Side-chain swaps in a minibinder for a Kamptonema protein

The target, a putative coagulation factor 5/8 type-like protein from Kamptonema: MSLDHDFLLLPEGKVNYTDYAKYFRRSCDLNSSRLIIDYDLISYLNDTLKWVPTLNPANPKDNLKEWQGYGLNLYGPTIINKQGAEVFHHVVWSWAQLFSKAPAKLQLTGSWMSDIDDEGVESEPYYEQLEFDRDMVVNNLITLATYADKTCSGDFFILHLGI

The starting binder, 76 residues long: MTKKEILRIFKEKVRENDLPPQEEREKIIFDNFDPKELKSFLKFSKEELKNFLGPGGDEKSVEEFLKKLKKKLGLK

Folding the sequences together gives this model.
């Protein structure tokens, strides 16, 4: 029902990138290194998340290097490994430090929105207004930074599932 | 209908045990969404559609999806 992004920290070499479905839908609920972040927050950060080198394991290409891209997938899996971990750390850590200075009710301007009525007429557009618990947002971003630190060593990778 | 509402409907239509491959996502959209729901996909940018249609999506796939969508809606 809710729109969320899931992040798992998994051991590099012991988990095959193409086995992602096993770790998201069926076994992820038992993994203590799983973090769930609201869709709207990830969307707010997205322009900066596009700086992160990532791998697309559901890409039908012949070899792993052709899986390379940038940023997180809206739907489906994304891998952040040692190659992208430093950039991912900088992005999420920097946002955590910035948001730590915000009021306890973190208010952000979200996406440009409009509705279409039954006759196909588009409503007057508006910006969605978002509200989060500042401490929860900061703590979640620091946790992601911790995942990124462990990934920088090459011992782990981060498996992300969009909505 | 907003972008988020259409994404929630899509998430509800995907079975928990299945992560549909890119080529099946287009089929799921056309098979399970009515015209009002389909119209809301026009609010997505080309970049957003590429990201949504799949991690291996390409610009050709997005262009083909948009052509089919506009044809189904009676546009251009």
């Amino acid at each position: 029902m809710s729109l969320d992004h899931d992040f798992l920290l998994l051991p590099e070499g012991k988990v095959n990138y193409t086995d992602y479905a096993k770790y998201f839908r069926r076994s992820c609920d038992l993994n203590s290194s799983r973090l769930i972040i609201d869709y709207d927050l990830i969307s707010y950060l997205n322009d900066t998340l596009k700086w992160v080198p990532t791998l697309n394991p559901a890409n039908p290409k012949d070899n792993l290097k052709e899986w390379q891209g940038y940023g997180l997938n809206l739907y489906g899996p994304t891998i952040i490994n040692k190659q992208g971990a430093e950039v991912f750390h900088h992005v999420v850590w920097s946002w955590a430090q910035l948001f730590s200075k915000a009021p306890a009710k973190l208010q952000l301007t979200g996406s440009w929105m409009s509705d279409i009525d039954d006759e196909g007429v588009e409503s007057e557009p508006y910006y969605e207004q978002l509200e989060f618990d500042r401490d929860m947002v900061v703590n979640n971003l620091i946790t992601l930074a911790t995942y990124a630190d462990k990934t920088c060593s090459g011992d782990f990778f981060i498996l992300h599932l969009g909505i | 209908m907003t972008k988020k509402e259409i994404l929630r409907i899509f998430k509800e239509k995907v079975r928990e045990n299945d992560l549909p491959p890119q080529e099946e996502r287009e089929k799921i959209i056309f098979d399970n969404f009515d015209p009002k729901e389909l119209k809301s996909f026009l609010k997505f940018s080309k970049e957003e559609l590429k990201n949504f249609l799949g991690p291996g999506g390409d610009e050709k796939s997005v262009e083909e999806f948009l052509k089919k969508l506009k044809k189904k809606l009676g546009l251009k």

The site combined nonpolar and aromatic target residues (Leu3, Tyr39, Leu74, Tyr75, Ile163), the acids Asp40 and Glu128, and an acidic loop from Ser114 to Glu122. All structures and outcomes here were computed, and none was tested experimentally. Each round swapped residues in the best binder so far, called the parent sequence.

Round 1. Glu24 to Asn, Lys39 to Arg and Phe52 to Leu together reduced predicted affinity. The binder shifted, and its residue 52 moved from target Leu74 to Tyr75. Binder Phe10 and Arg25 lost their packing on that tyrosine, a cost the new contacts apparently did not repay. The parent sequence was kept.

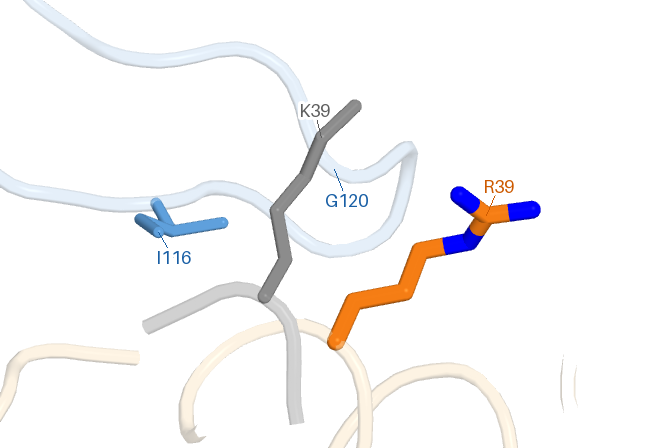
Lys39 to Arg near target Ile116 and Gly120, with the old side chain gray, the new one orange and target residues blue. Throughout, dashed lines are the polar contacts of just the one model drawn; the description keeps to bonds found in a majority of the models.

Round 2. With Glu16 to Leu, Arg25 to Glu and Glu47 to Asp, the modelled grip was no tighter or looser than before. Position 16 lost a backbone hydrogen bond to target Arg25, while Asp47 gained a salt bridge to target Lys50, perhaps in compensation. Position 25 lay against target Tyr75 with either charge. The swaps were dropped.

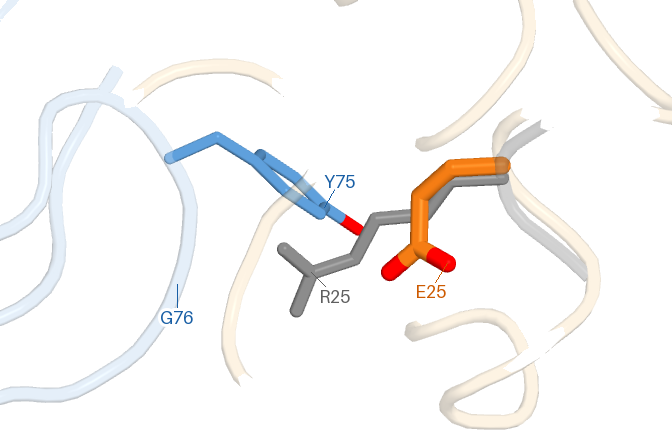
Arg25 to Glu beside target Tyr75 and Gly76.

Round 3. Glu12 to Leu, Arg25 to Trp and Pro55 to His seemed to leave predicted affinity intact. The broad tryptophan ring covered target Tyr75, Gly76 and Ile163, but the binder shifted and His55 gave up the proline's contacts with target Asn56 and Ala58. Gains and losses may have cancelled, and the parent sequence stayed.

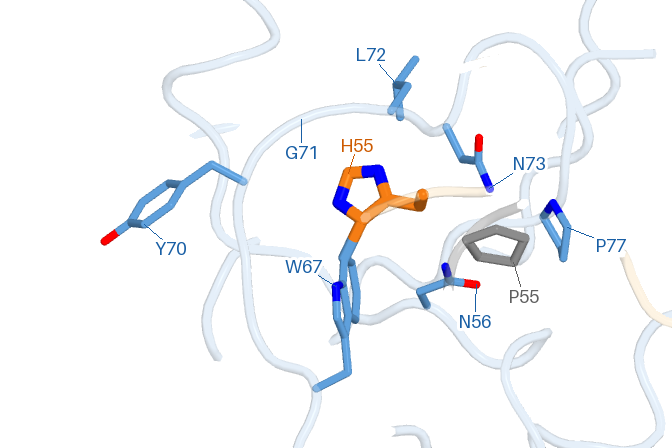
Pro55 to His, with target residues including Asn56, Asn73 and Pro77.

Round 4. Leu7 to Ile, Arg8 to Glu and Phe52 to Leu sharply reduced computed affinity. No reliable binding position emerged. In the first helix of the parent sequence, Leu7 had nestled among target Leu3, Tyr39, Leu74 and Ile163, with Arg8 also against Leu3. Isoleucine branches closer to the backbone and may have fitted poorly. The variant was discarded.

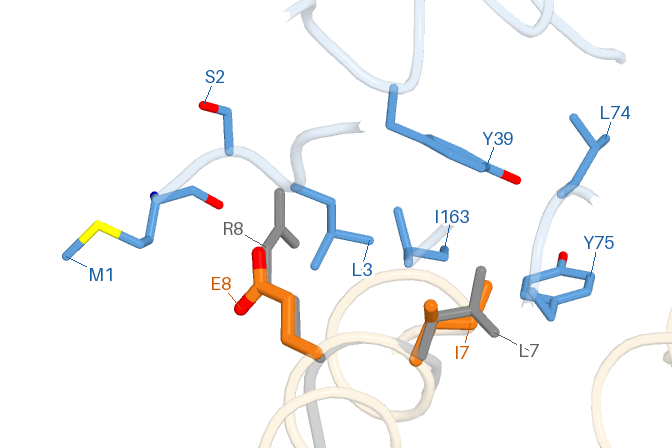
Leu7 to Ile and Arg8 to Glu near target Leu3, Tyr39, Leu74 and Ile163.

Round 5. After Lys4 to Asn, Glu12 to Phe, Lys39 to Ile and Pro55 to Val, the predicted grip was far looser. The binder's placement became uncertain. Lys4 had formed salt bridges with target Asp40 and Glu128, which short, neutral asparagine could not reproduce. That was a plausible cause, though not an isolated one. Nothing was retained.

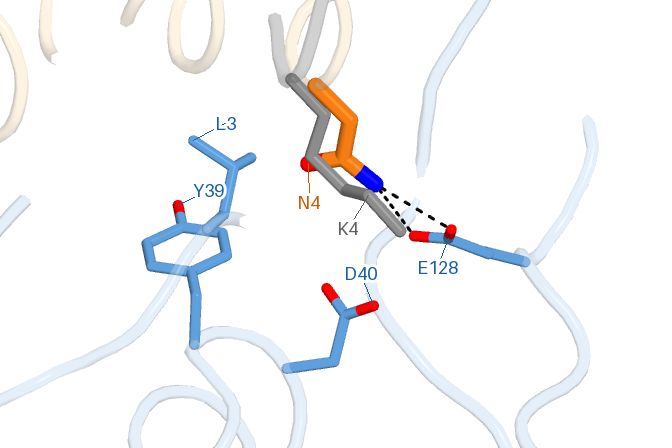
Lys4 to Asn near target Tyr39, Asp40 and Glu128.

Round 6. Met1 to Pro, Glu12 to Asp and Leu19 to Tyr seemed to diminish modelled affinity. Positions 1 and 12 had only grazed the target, whereas Leu19 had rested on target Tyr20 and Tyr75. A larger ring might have crowded that spot, but no dependable arrangement was found to show it. The parent sequence stood.

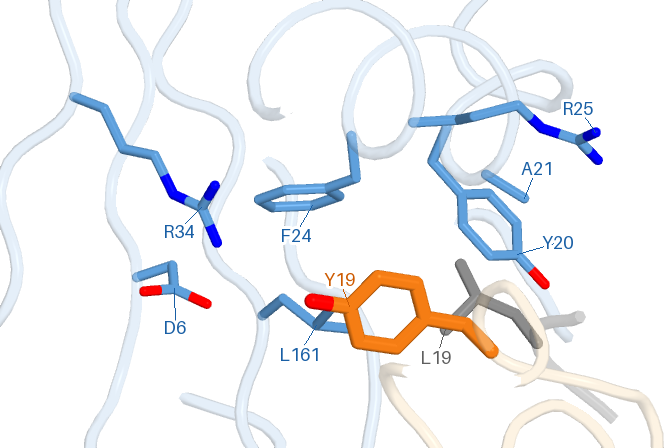
Leu19 to Tyr near target Tyr20, Phe24 and Arg25.

Round 7. Thr2 to Asn, Arg15 to Glu, Lys39 to Arg and Ser40 to Gln jointly enhanced predicted affinity. Asn2 stayed against target Met113 and added a hydrogen bond to Asp115. Gln40, longer than serine, reached the backbone of target Ser114 and leaned on Ile116. Binder Met1 also bonded to the backbone of target Ile116, and binder Lys43 paired with target Glu122. Fuller engagement of this loop probably helped, and the variant became the parent sequence.

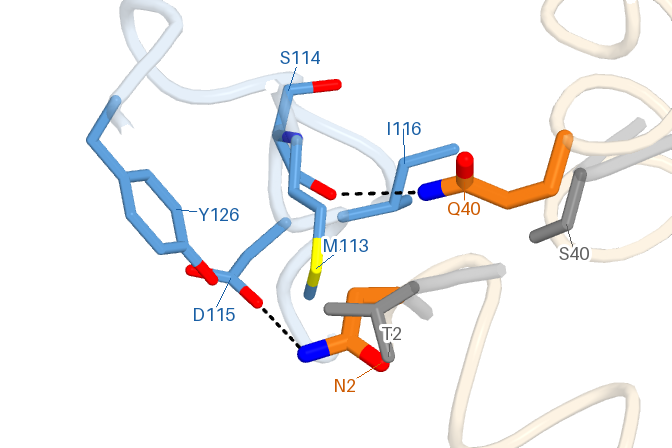
Thr2 to Asn and Ser40 to Gln beside target Met113, Ser114, Asp115 and Ile116.

Round 8. With Lys4 to Asn, Gln40 to Glu and Phe52 to Tyr, the computed grip was much looser. No convincing complex formed in the model. The charge facing target Asp40 and Glu128 was gone again, and Glu40 could not donate glutamine's hydrogen bond to the backbone of target Ser114. The swaps were set aside.

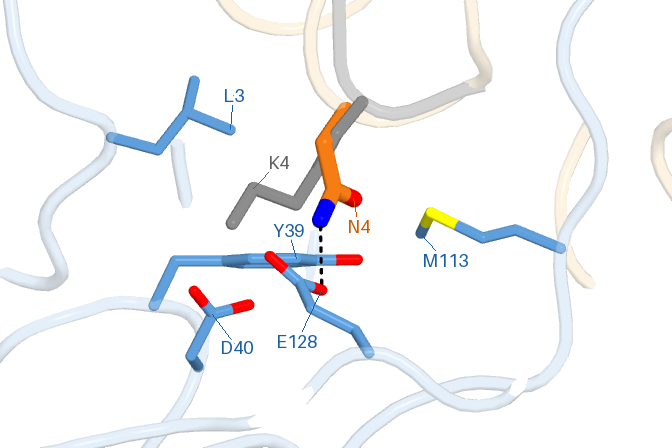
Lys4 to Asn near target Asp40, Met113 and Glu128.

Round 9. Arg8 to Asn, Lys11 to Asp and Glu12 to Asp seemed to diminish predicted affinity greatly. These residues of the first helix had collectively covered target Met1, Leu3 and Ile163. Their shorter replacements offered less packing surface and made the helix more negative, which may explain why the binder found no clear position. The parent sequence remained.

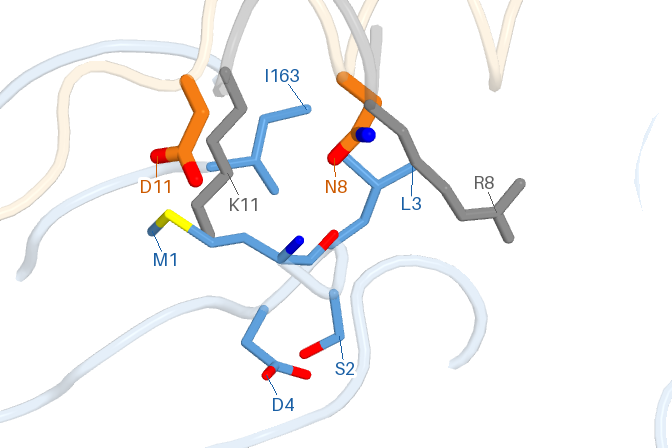
Lys11 to Asp and Arg8 to Asn near target Met1, Leu3 and Ile163.

Round 10. Lys4 to Arg, Lys11 to Asp and Phe52 to Leu reduced modelled affinity. Arginine preserved the salt bridges to target Asp40 and Glu128 but lost lysine's packing against Glu128. Asp11 exchanged target Met1 for Leu3, while Leu52 still met target Tyr75. These modest differences did not single out a cause, and the variant was dropped.

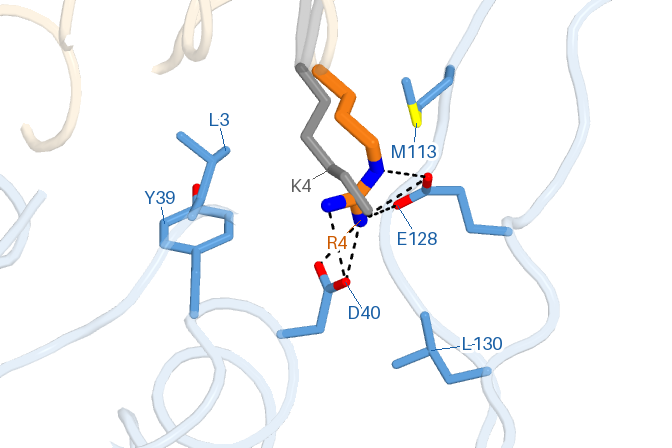
Lys4 to Arg beside target Asp40 and Glu128.

Round 11. Following Lys4 to Glu, Leu7 to Met and Asn17 to Arg, the expected grip was far looser. The binder could not be placed with confidence. Glu4 would have faced like charges on target Asp40 and Glu128, making repulsion a likely contributor, and Met7 altered a closely packed position as well. None was carried forward.

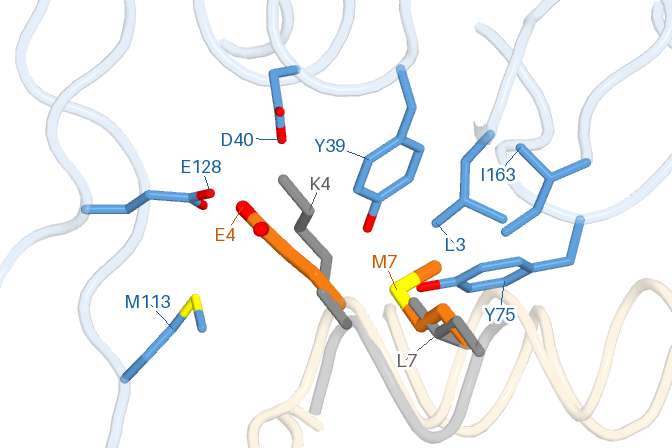
Lys4 to Glu and Leu7 to Met, laid onto the parent sequence's pose, near target Leu3, Tyr39, Asp40 and Glu128.

Round 12. Lys4 to Leu, Arg39 to Asp and Pro55 to Ser seemed to lower predicted affinity. Leu4 lost the salt bridges but packed on target Tyr39 and Met113, suggesting that a greasy side chain could partly stand in for lysine. Ser55 let go of target Ala58 and Asn59, and Asp39 brought negative charge toward the acidic loop. The parent sequence was unchanged.

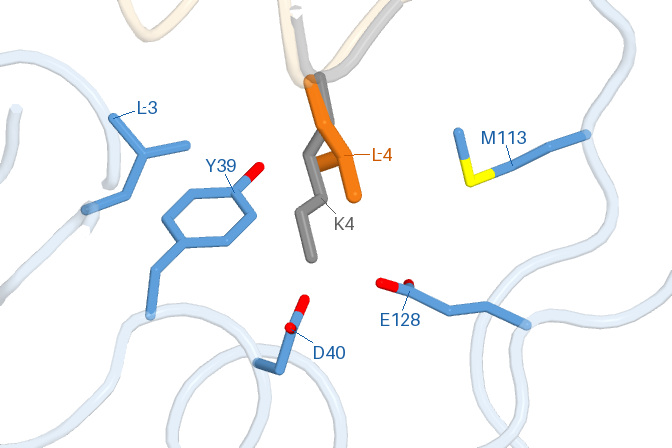
Lys4 to Leu among target Tyr39, Asp40, Met113 and Glu128.

Round 13. Asn2 to Asp, Leu7 to Ile and Leu19 to Phe caused a large fall in computed affinity. No trustworthy complex emerged. Asp2 put an acid where asparagine had bonded to target Asp115, Ile7 reshaped a central contact, and Phe19 added bulk by target Tyr20 and Pro77. Any of these could have contributed, and all were discarded.

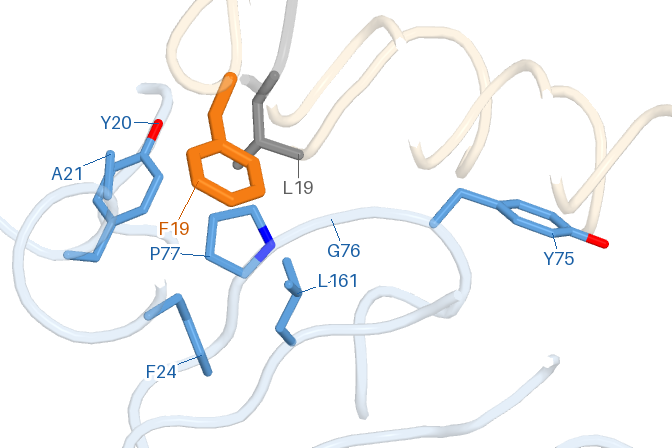
Leu19 to Phe near target Tyr20, Phe24 and Pro77.

Round 14. With Leu19 to Ile, Asn51 to Ser and Lys70 to Arg, the predicted grip was tighter. Asn51 had simply rested on target Tyr75, whereas the smaller serine hydrogen-bonded to the backbone of Leu74 and Tyr75. Binder Phe10 and Glu48 also gained packing on this loop. Neither Ile19 nor Arg70 made steady contact, so Ser51 was the likeliest contributor. This became the parent sequence.

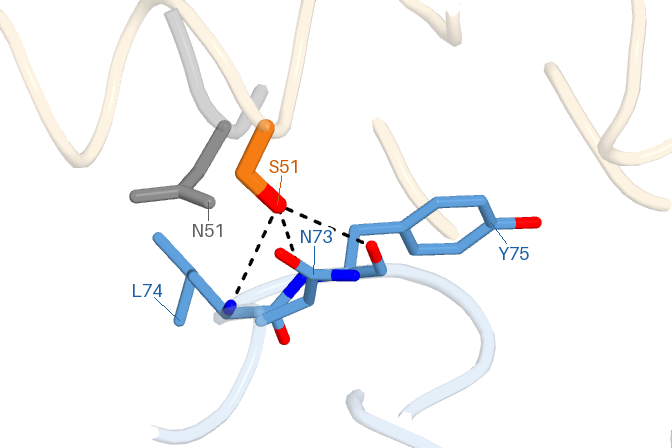
Asn51 to Ser beside target Asn73, Leu74 and Tyr75.

Round 15. Asn2 to Met, Lys4 to Asn, Asp18 to Gln and Pro55 to Leu seemed to diminish modelled affinity severely. The binding position was unresolved. The swaps removed the groups that had hydrogen-bonded to target Asp115 and formed salt bridges with target Asp40, Glu128 and Arg25, probably too much to lose together. The parent sequence was retained.

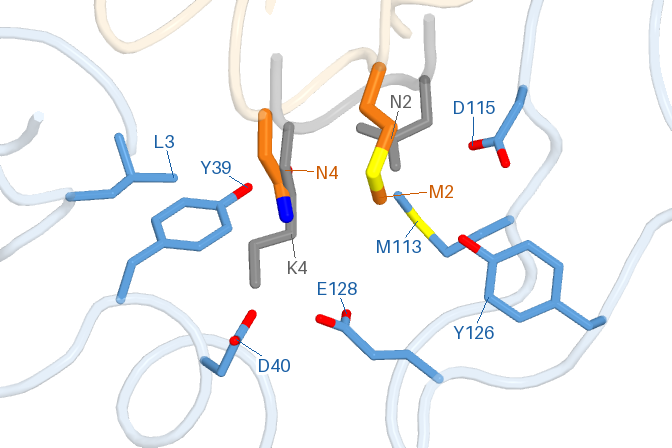
Lys4 to Asn and Asn2 to Met near target Asp40, Met113, Asp115 and Glu128.

Round 16. Ile9 to Lys, Phe52 to Leu and Gly57 to Ala greatly enhanced predicted affinity. Leu52 lay against target Leu74 as phenylalanine had, binder Leu7 gained contact with that same residue, and positions 9 and 57 stayed clear of the target. These contacts hardly explained so large a gain, and Leu52 had earlier appeared in poorer variants. All three swaps were kept.

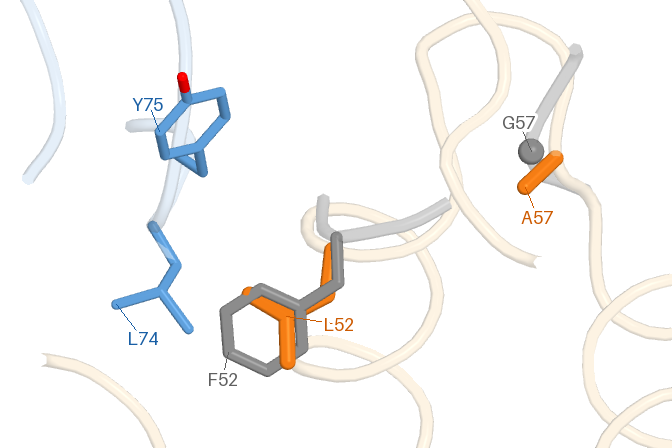
Phe52 to Leu and Gly57 to Ala, with target Leu74 and Tyr75.

The best design, far ahead of the start in the predictions, combined the swaps of rounds 7, 14 and 16: MNKKEILRKFKEKVEENDIPPQEEREKIIFDNFDPKELRQFLKFSKEELKSLLGPGADEKSVEEFLKKLRKKLGLK

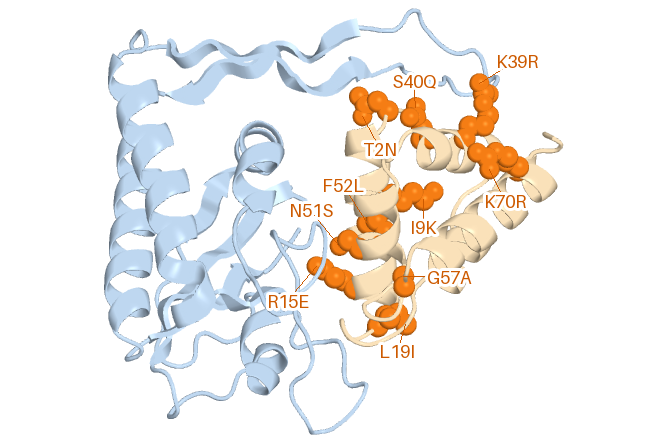
The final complex, with the target pale blue, the binder pale orange and side chains that differ from the start as orange spheres.

Although no swap was tested alone, the predictions favored a first helix with lysine at position 4, pairing with target Asp40 and Glu128, and leucine at 7, set among target Leu3, Tyr39, Leu74 and Ile163. Long side chains at 8 and 11 covered the target's chain ends. Along the target's acidic loop, they favored hydrogen-bond donors at binder positions 2 and 40 and positive charges at 39 and 43. At target Leu74 and Tyr75, they favored a small hydroxyl at 51, with nonpolar packing from Phe10, Val14 and Leu52.

Every variant that replaced Lys4 or Leu7 fared worse, as did those with an aromatic ring at 19 or an acid at 2, 8, 11, 39 or 40. On these predictions, such swaps were the ones to avoid.